Researcher: The target is a bacterial ferrous iron transporter FeoA-like domain-containing protein.

Target sequence: MPLSFQDLPVGRDARINELGNASDRLHELGLTPGTIIRLVRVAPFGDPVEIEVRGARLCLRRSEASGIRVSLVE

Starting minibinder: MFRRAFRELVREILRVAGDDRAARQFAEFAEEAARNGRLEWAVDLLRLAIERLEEGPFSRRDVRRLKEELRRLRRLQ

Predicted complex (target, then binder):
Amino acid sequence: MPLSFQDLPVGRDARINELGNASDRLHELGLTPGTIIRLVRVAPFGDPVEIEVRGARLCLRRSEASGIRVSLVE
Amino acid sequence: MFRRAFRELVREILRVAGDDRAARQFAEFAEEAARNGRLEWAVDLLRLAIERLEEGPFSRRDVRRLKEELRRLRRLQ
Repeated sequence: MPLSFQDLPVGRDARINELGNASDRLHELGLTPGTIIRLVRVAPFGDPVEIEVRGARLCLRRSEASGIRVSLVE
Repeated sequence: MFRRAFRELVREILRVAGDDRAARQFAEFAEEAARNGRLEWAVDLLRLAIERLEEGPFSRRDVRRLKEELRRLRRLQ
């Protein structure tokens, strides 16, 4: 079931379906369709967030990820 | 006194983090929050940077020192 990035639960693995308007910078960082990500931590007040992708950790502002859609890996 | 201690802790976090992207990003977000007057949020973001370093392959001694400096910074708040 597709979700927007902002609805991704902490601790769940998800596959990126599409980046939408997400920046080319995110693509260069390895956020590409088909990639598995996991939401690791959300900062106080909900932003920024920390994700894990391919064994690396990076932070995103939710605005950077606004076009990303994912599907939970069950 | 607070702002000098804050900047010094940011510098130390960045030195320990090296190329670790998440820790560097948390420290950079903390600097932005501090420039916007959100000092409690800025300190919490530094805590998250240090927590990231604690979970990574970084020296226990370095992480312990950063935690001590964070406690000192919080007392200046």

Modeller: All structures and outcomes here are computed rather than measured, with binding judged from predicted interfaces.

Researcher: The first round puts L45F/R47Q into the binder's third helix. What happens?

Modeller: The calculation disfavors the pair. Binder L45 originally rests against target P48, while R47 only grazes target P44. The variant has no reliable predicted placement, so its new contacts are unknown. Phenylalanine may crowd the proline, but the two mutations can't be separated.

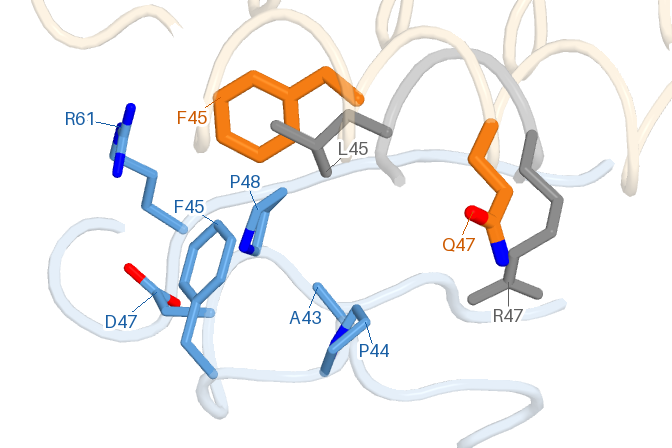
L45F/R47Q near target P44, F45 and P48, with old side chains gray, new ones orange and target residues blue. Here and below, any dashes link polar atoms that lie close in one sampled model; the discussion ignores those that don't recur across predictions.

Researcher: What about L48Y/E55R, on the same helix?

Modeller: It is disfavored, and the binder's position becomes uncertain. In the starting design, its L48 lies against target A43, and E55 forms salt bridges with target R41 and R57. An arginine would face like charges there, and tyrosine may be too bulky.

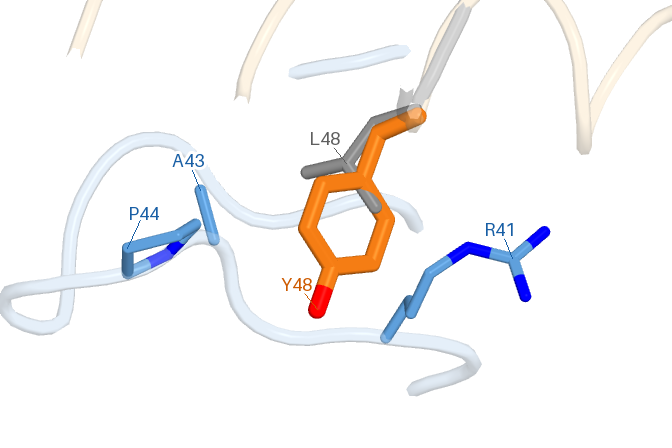
L48Y overlaid on the earlier pose, with target R41, A43 and P44.

Researcher: And F26K alone, in the second helix?

Modeller: The calculation prefers the starting design. Binder F26 covers target E50 and C59. Lysine could in principle pair with that glutamate, yet no dependable complex emerges, suggesting that the ring's packing matters more.

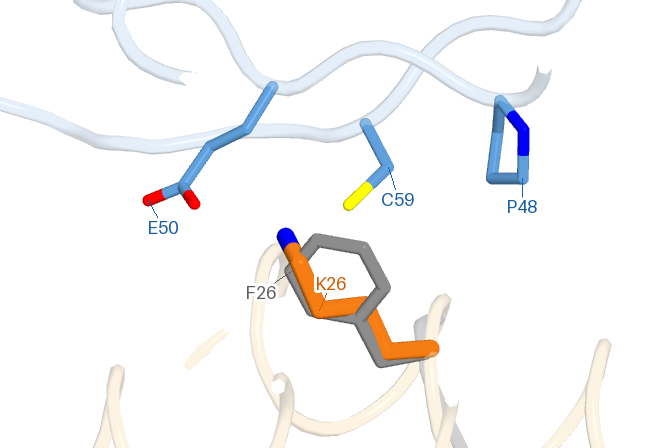
F26K overlaid on the earlier pose, with target P48, E50 and C59.

Researcher: How does E32K fare?

Modeller: It is disfavored, with no clear docking. Binder E32, in the second helix, makes a salt bridge with target R61, so reversing its charge probably turns attraction into repulsion.

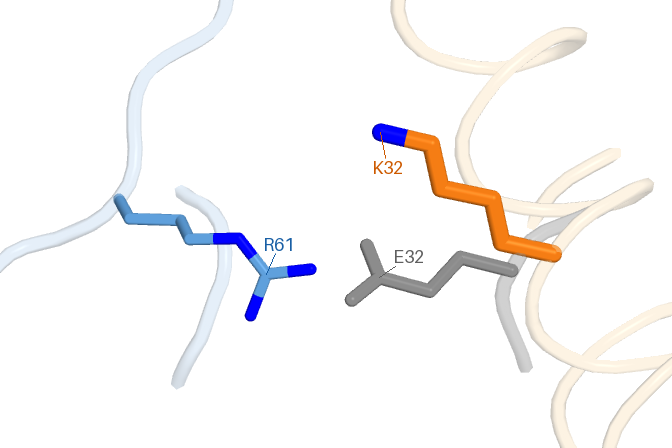
E32K with target R61.

Researcher: What does F29Q do?

Modeller: The calculation goes against it. Binder F29, also in the second helix, sits against target P48 and R61. Prolines and arginines both pack well on aromatic faces, and glutamine offers none, which may be why the complex is left unresolved.

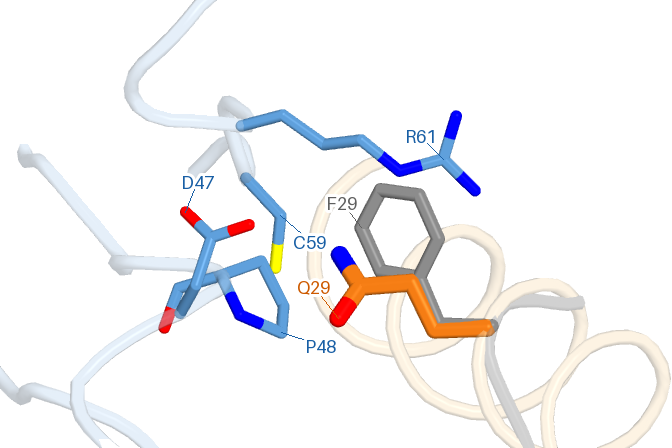
F29Q overlaid on the earlier pose, with target P48, C59 and R61.

Researcher: Suppose we make E32T/E55Q?

Modeller: That is disfavored, and the binder can't be placed with confidence. Neutral side chains can't keep the salt bridges from E32 to target R61, or from E55 to target R41 and R57. Either loss could be responsible.

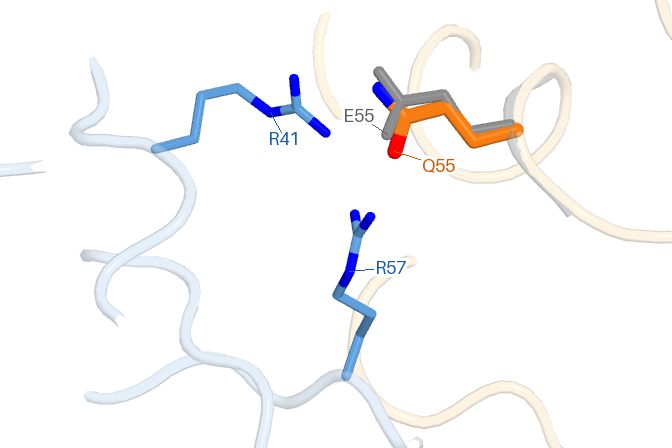
E55Q overlaid on the earlier pose, with target R41 and R57.

Researcher: And D44S/E51G, in the third helix?

Modeller: The starting design is still favored. Its D44 leans on target P44, and E51 just brushes target R41. The variant's binding mode is unclear. Serine offers less surface and glycine tends to loosen helices, so both may contribute.

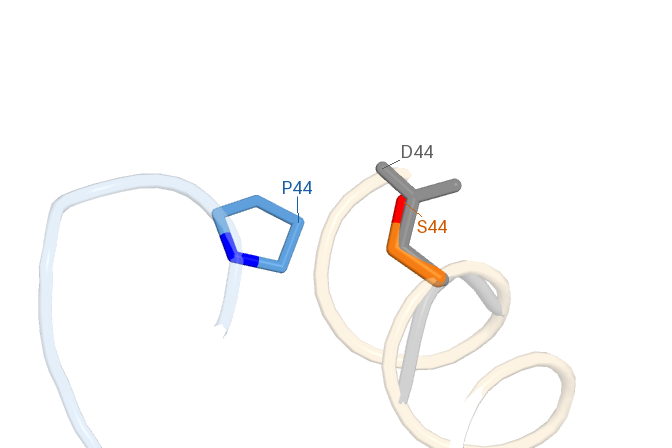
D44S overlaid on the earlier pose, with target P44.

Researcher: How about F26T/E51K?

Modeller: This pair is disfavored and yields no trustworthy arrangement. Threonine removes the binder's ring from target E50 and C59, while lysine brings positive charge toward target R41. Both are plausible costs.

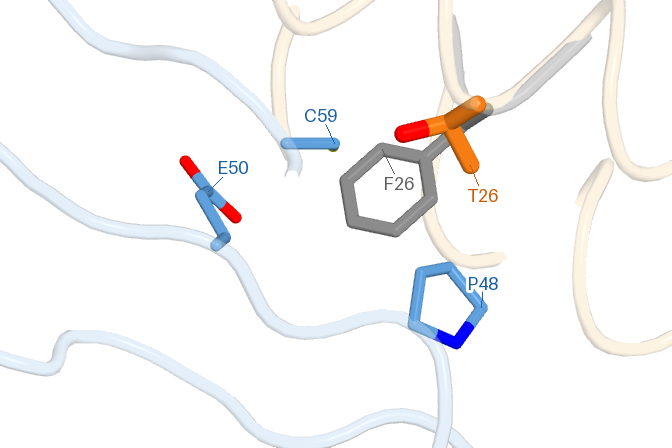
F26T overlaid on the earlier pose, with target P48, E50 and C59.

Researcher: What comes of E51I?

Modeller: The calculation strongly favors it, making it the best design so far. Isoleucine only skims target R41, as glutamate did, so its contacts don't explain the gain. Later rounds carry E51I.

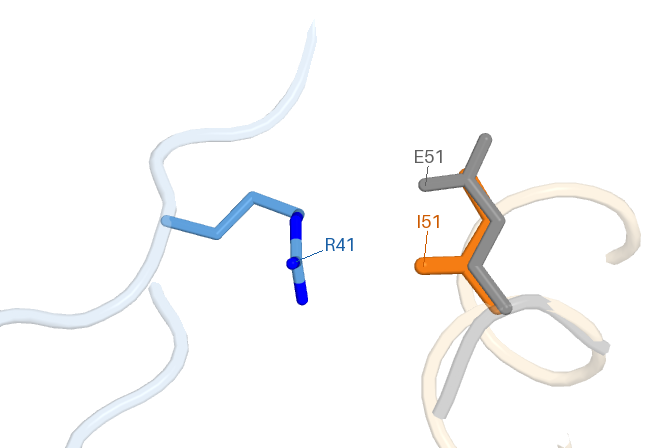
E51I with target R41.

Researcher: What if we add L48M/E55Q?

Modeller: The pair is strongly disfavored, leaving the docking in doubt. Flexible methionine may fit target A43 less snugly than leucine. Binder E55 now lies near the like-charged target E50, but any relief from neutralizing it would come at the price of the salt bridges to target R41 and R57.

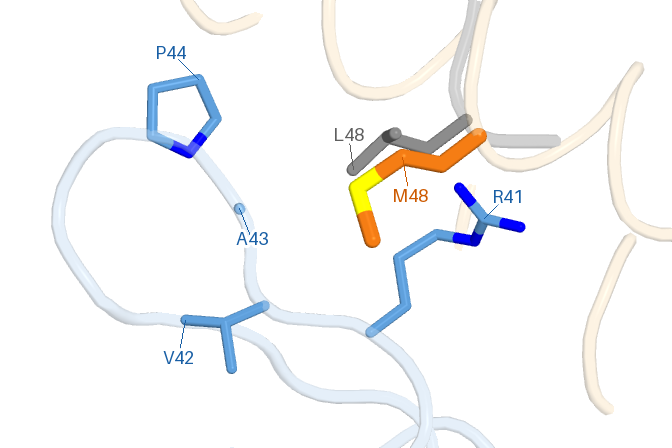
L48M with target R41, A43 and P44.

Researcher: And F26Y/Q77L?

Modeller: It is disfavored against the E51I design. Binder Y26 keeps the phenylalanine's contacts with target P48, E50 and C59, and adds a hydrogen bond to E50. Position 77, at the binder's tail, has no lasting target contact before or after. The contacts don't account for the decline.

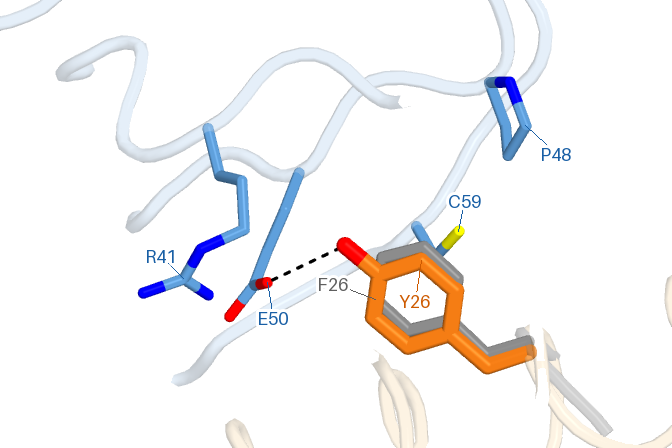
F26Y with target P48, E50 and C59.

Researcher: What about F26Y/F29H?

Modeller: The calculation strongly disfavors that combination. In the best design so far, binder F29 spreads across target P48, C59, L60 and R61. The variant can't be reliably positioned, whereas Y26 docked in the previous round, so suspicion falls on the smaller, more polar histidine.

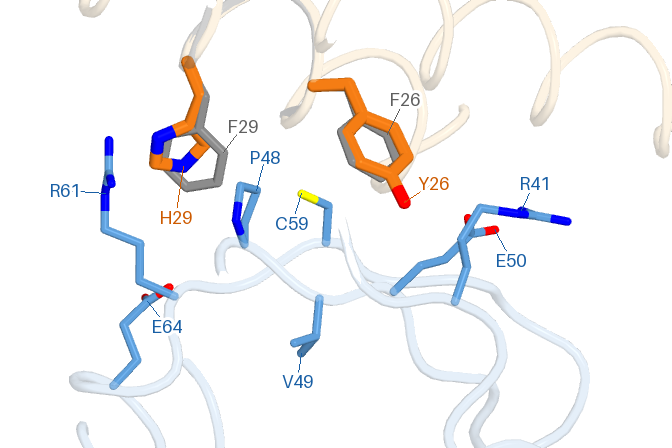
F26Y/F29H overlaid on the earlier pose, with target P48, E50, C59 and R61.

Researcher: How does F29L compare?

Modeller: It is heavily disfavored, with no convincing complex. Leucine is hydrophobic but lacks a broad, flat face to lay across target P48, C59, L60 and R61. Nonpolar character alone seems insufficient here.

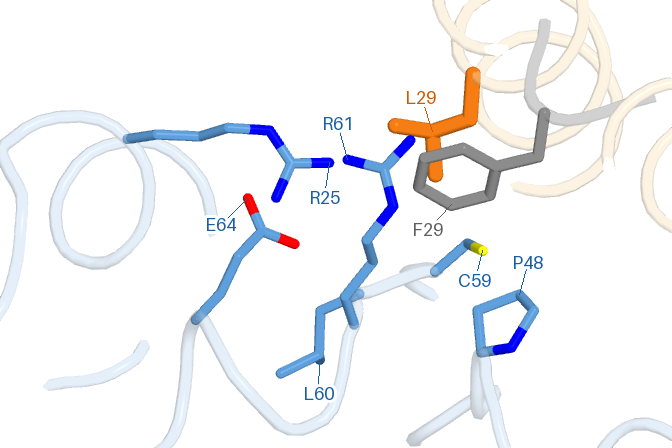
F29L with target P48, C59, L60 and R61.

Researcher: And L48F/E55R?

Modeller: The calculation comes down firmly against it, and the binder's placement is unsettled. A ring may overfill the leucine's spot on target A43, and arginine would confront target R41 and R57. Positions 48 and 55 again change together, so neither can take the blame alone.

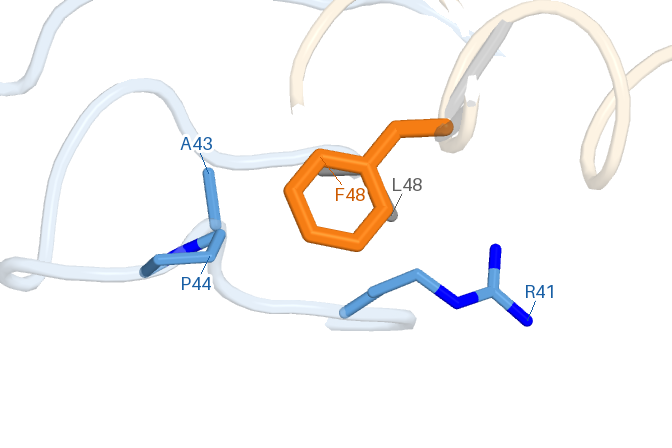
L48F overlaid on the earlier pose, with target R41, A43 and P44.

Researcher: What happens with D44F?

Modeller: It is strongly disfavored. Binder D44 nestles against target P44, and with phenylalanine the predicted docking becomes unreliable. Although rings often suit prolines, this spot may need the aspartate's compact shape or its charge.

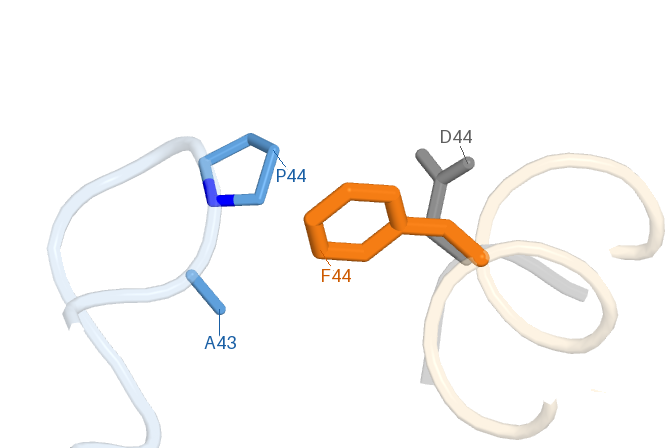
D44F with target A43 and P44.

Researcher: What about F26Y/W41Y?

Modeller: This is strongly favored by the calculation and becomes the best design so far. Binder Y26 holds its packing and again hydrogen-bonds to target E50. In the third helix, Y41 keeps the tryptophan's contact with target F45 and gains a hydrogen bond to the backbone of target D47, while binder F29 loses touch with target C59. The new bonds may anchor both helices, though neither mutation is tested alone. Both are carried forward.

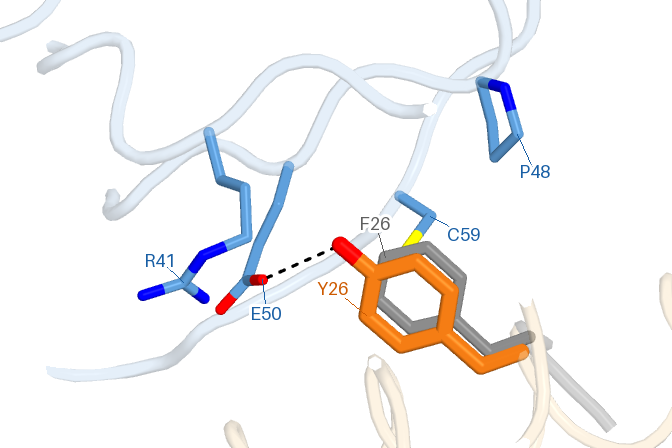
F26Y with target P48, E50 and C59.

Researcher: And F29M/L45I on top of that?

Modeller: The calculation disfavors it by a wide margin. Binder M29 still reaches target P48 and R61, but I45 loses the leucine's hold on P48, and binder R21 slips off target L29. Isoleucine's different branching and the missing ring could each weaken the predicted fit.

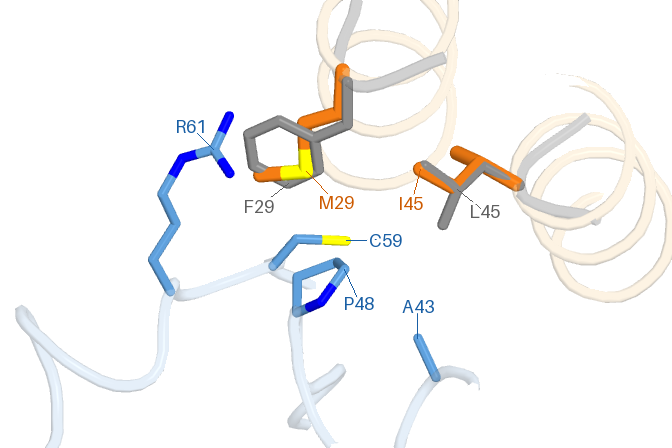
F29M/L45I with target P48, C59 and R61.

Researcher: Which design is best overall?

Modeller: The one carrying F26Y/W41Y/E51I. It is strongly favored over the start, and its interface is predicted with confidence.

Final sequence: MFRRAFRELVREILRVAGDDRAARQYAEFAEEAARNGRLEYAVDLLRLAIIRLEEGPFSRRDVRRLKEELRRLRRLQ

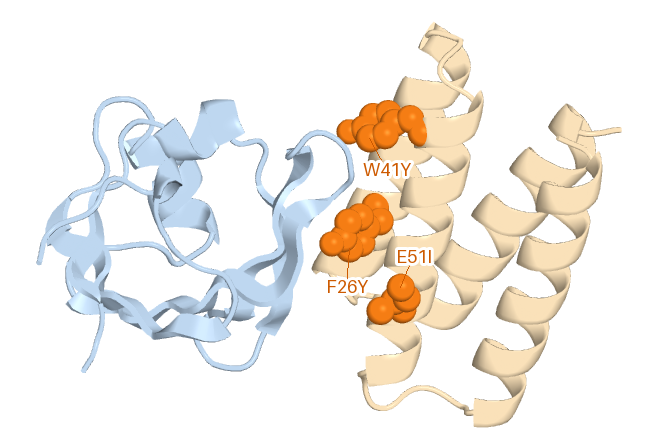
The whole final complex, with the target pale blue, the binder pale orange and the side chains that differ from the start as orange spheres.

Researcher: So what does this target want from a binder?

Modeller: The predictions favor nonpolar packing around target P48, flanked by acidic partners for the target's arginines. On the binder's second helix, that means an aromatic ring at 26, phenylalanine at 29 and glutamate at 32 facing target R61. Binder A22 and Q25 hydrogen-bond to the backbone at target R57 and C59 respectively, and R21 lies on target L29 and L58, though none of these is varied.

On the third helix, the favored design has tyrosine at 41, paired with the one at 26 so that both can pack and hydrogen-bond. It has isoleucine at 51, for reasons that remain unclear, and keeps aspartate at 44 against target P44. It also keeps leucines at 45 and 48 and glutamate at 55, although these are only ever changed in pairs.

The predictions argue against giving up the rings at 26 and 29, adding bulk at 44, 45 or 48, and neutralizing or reversing the charges that face target R41, R57 and R61.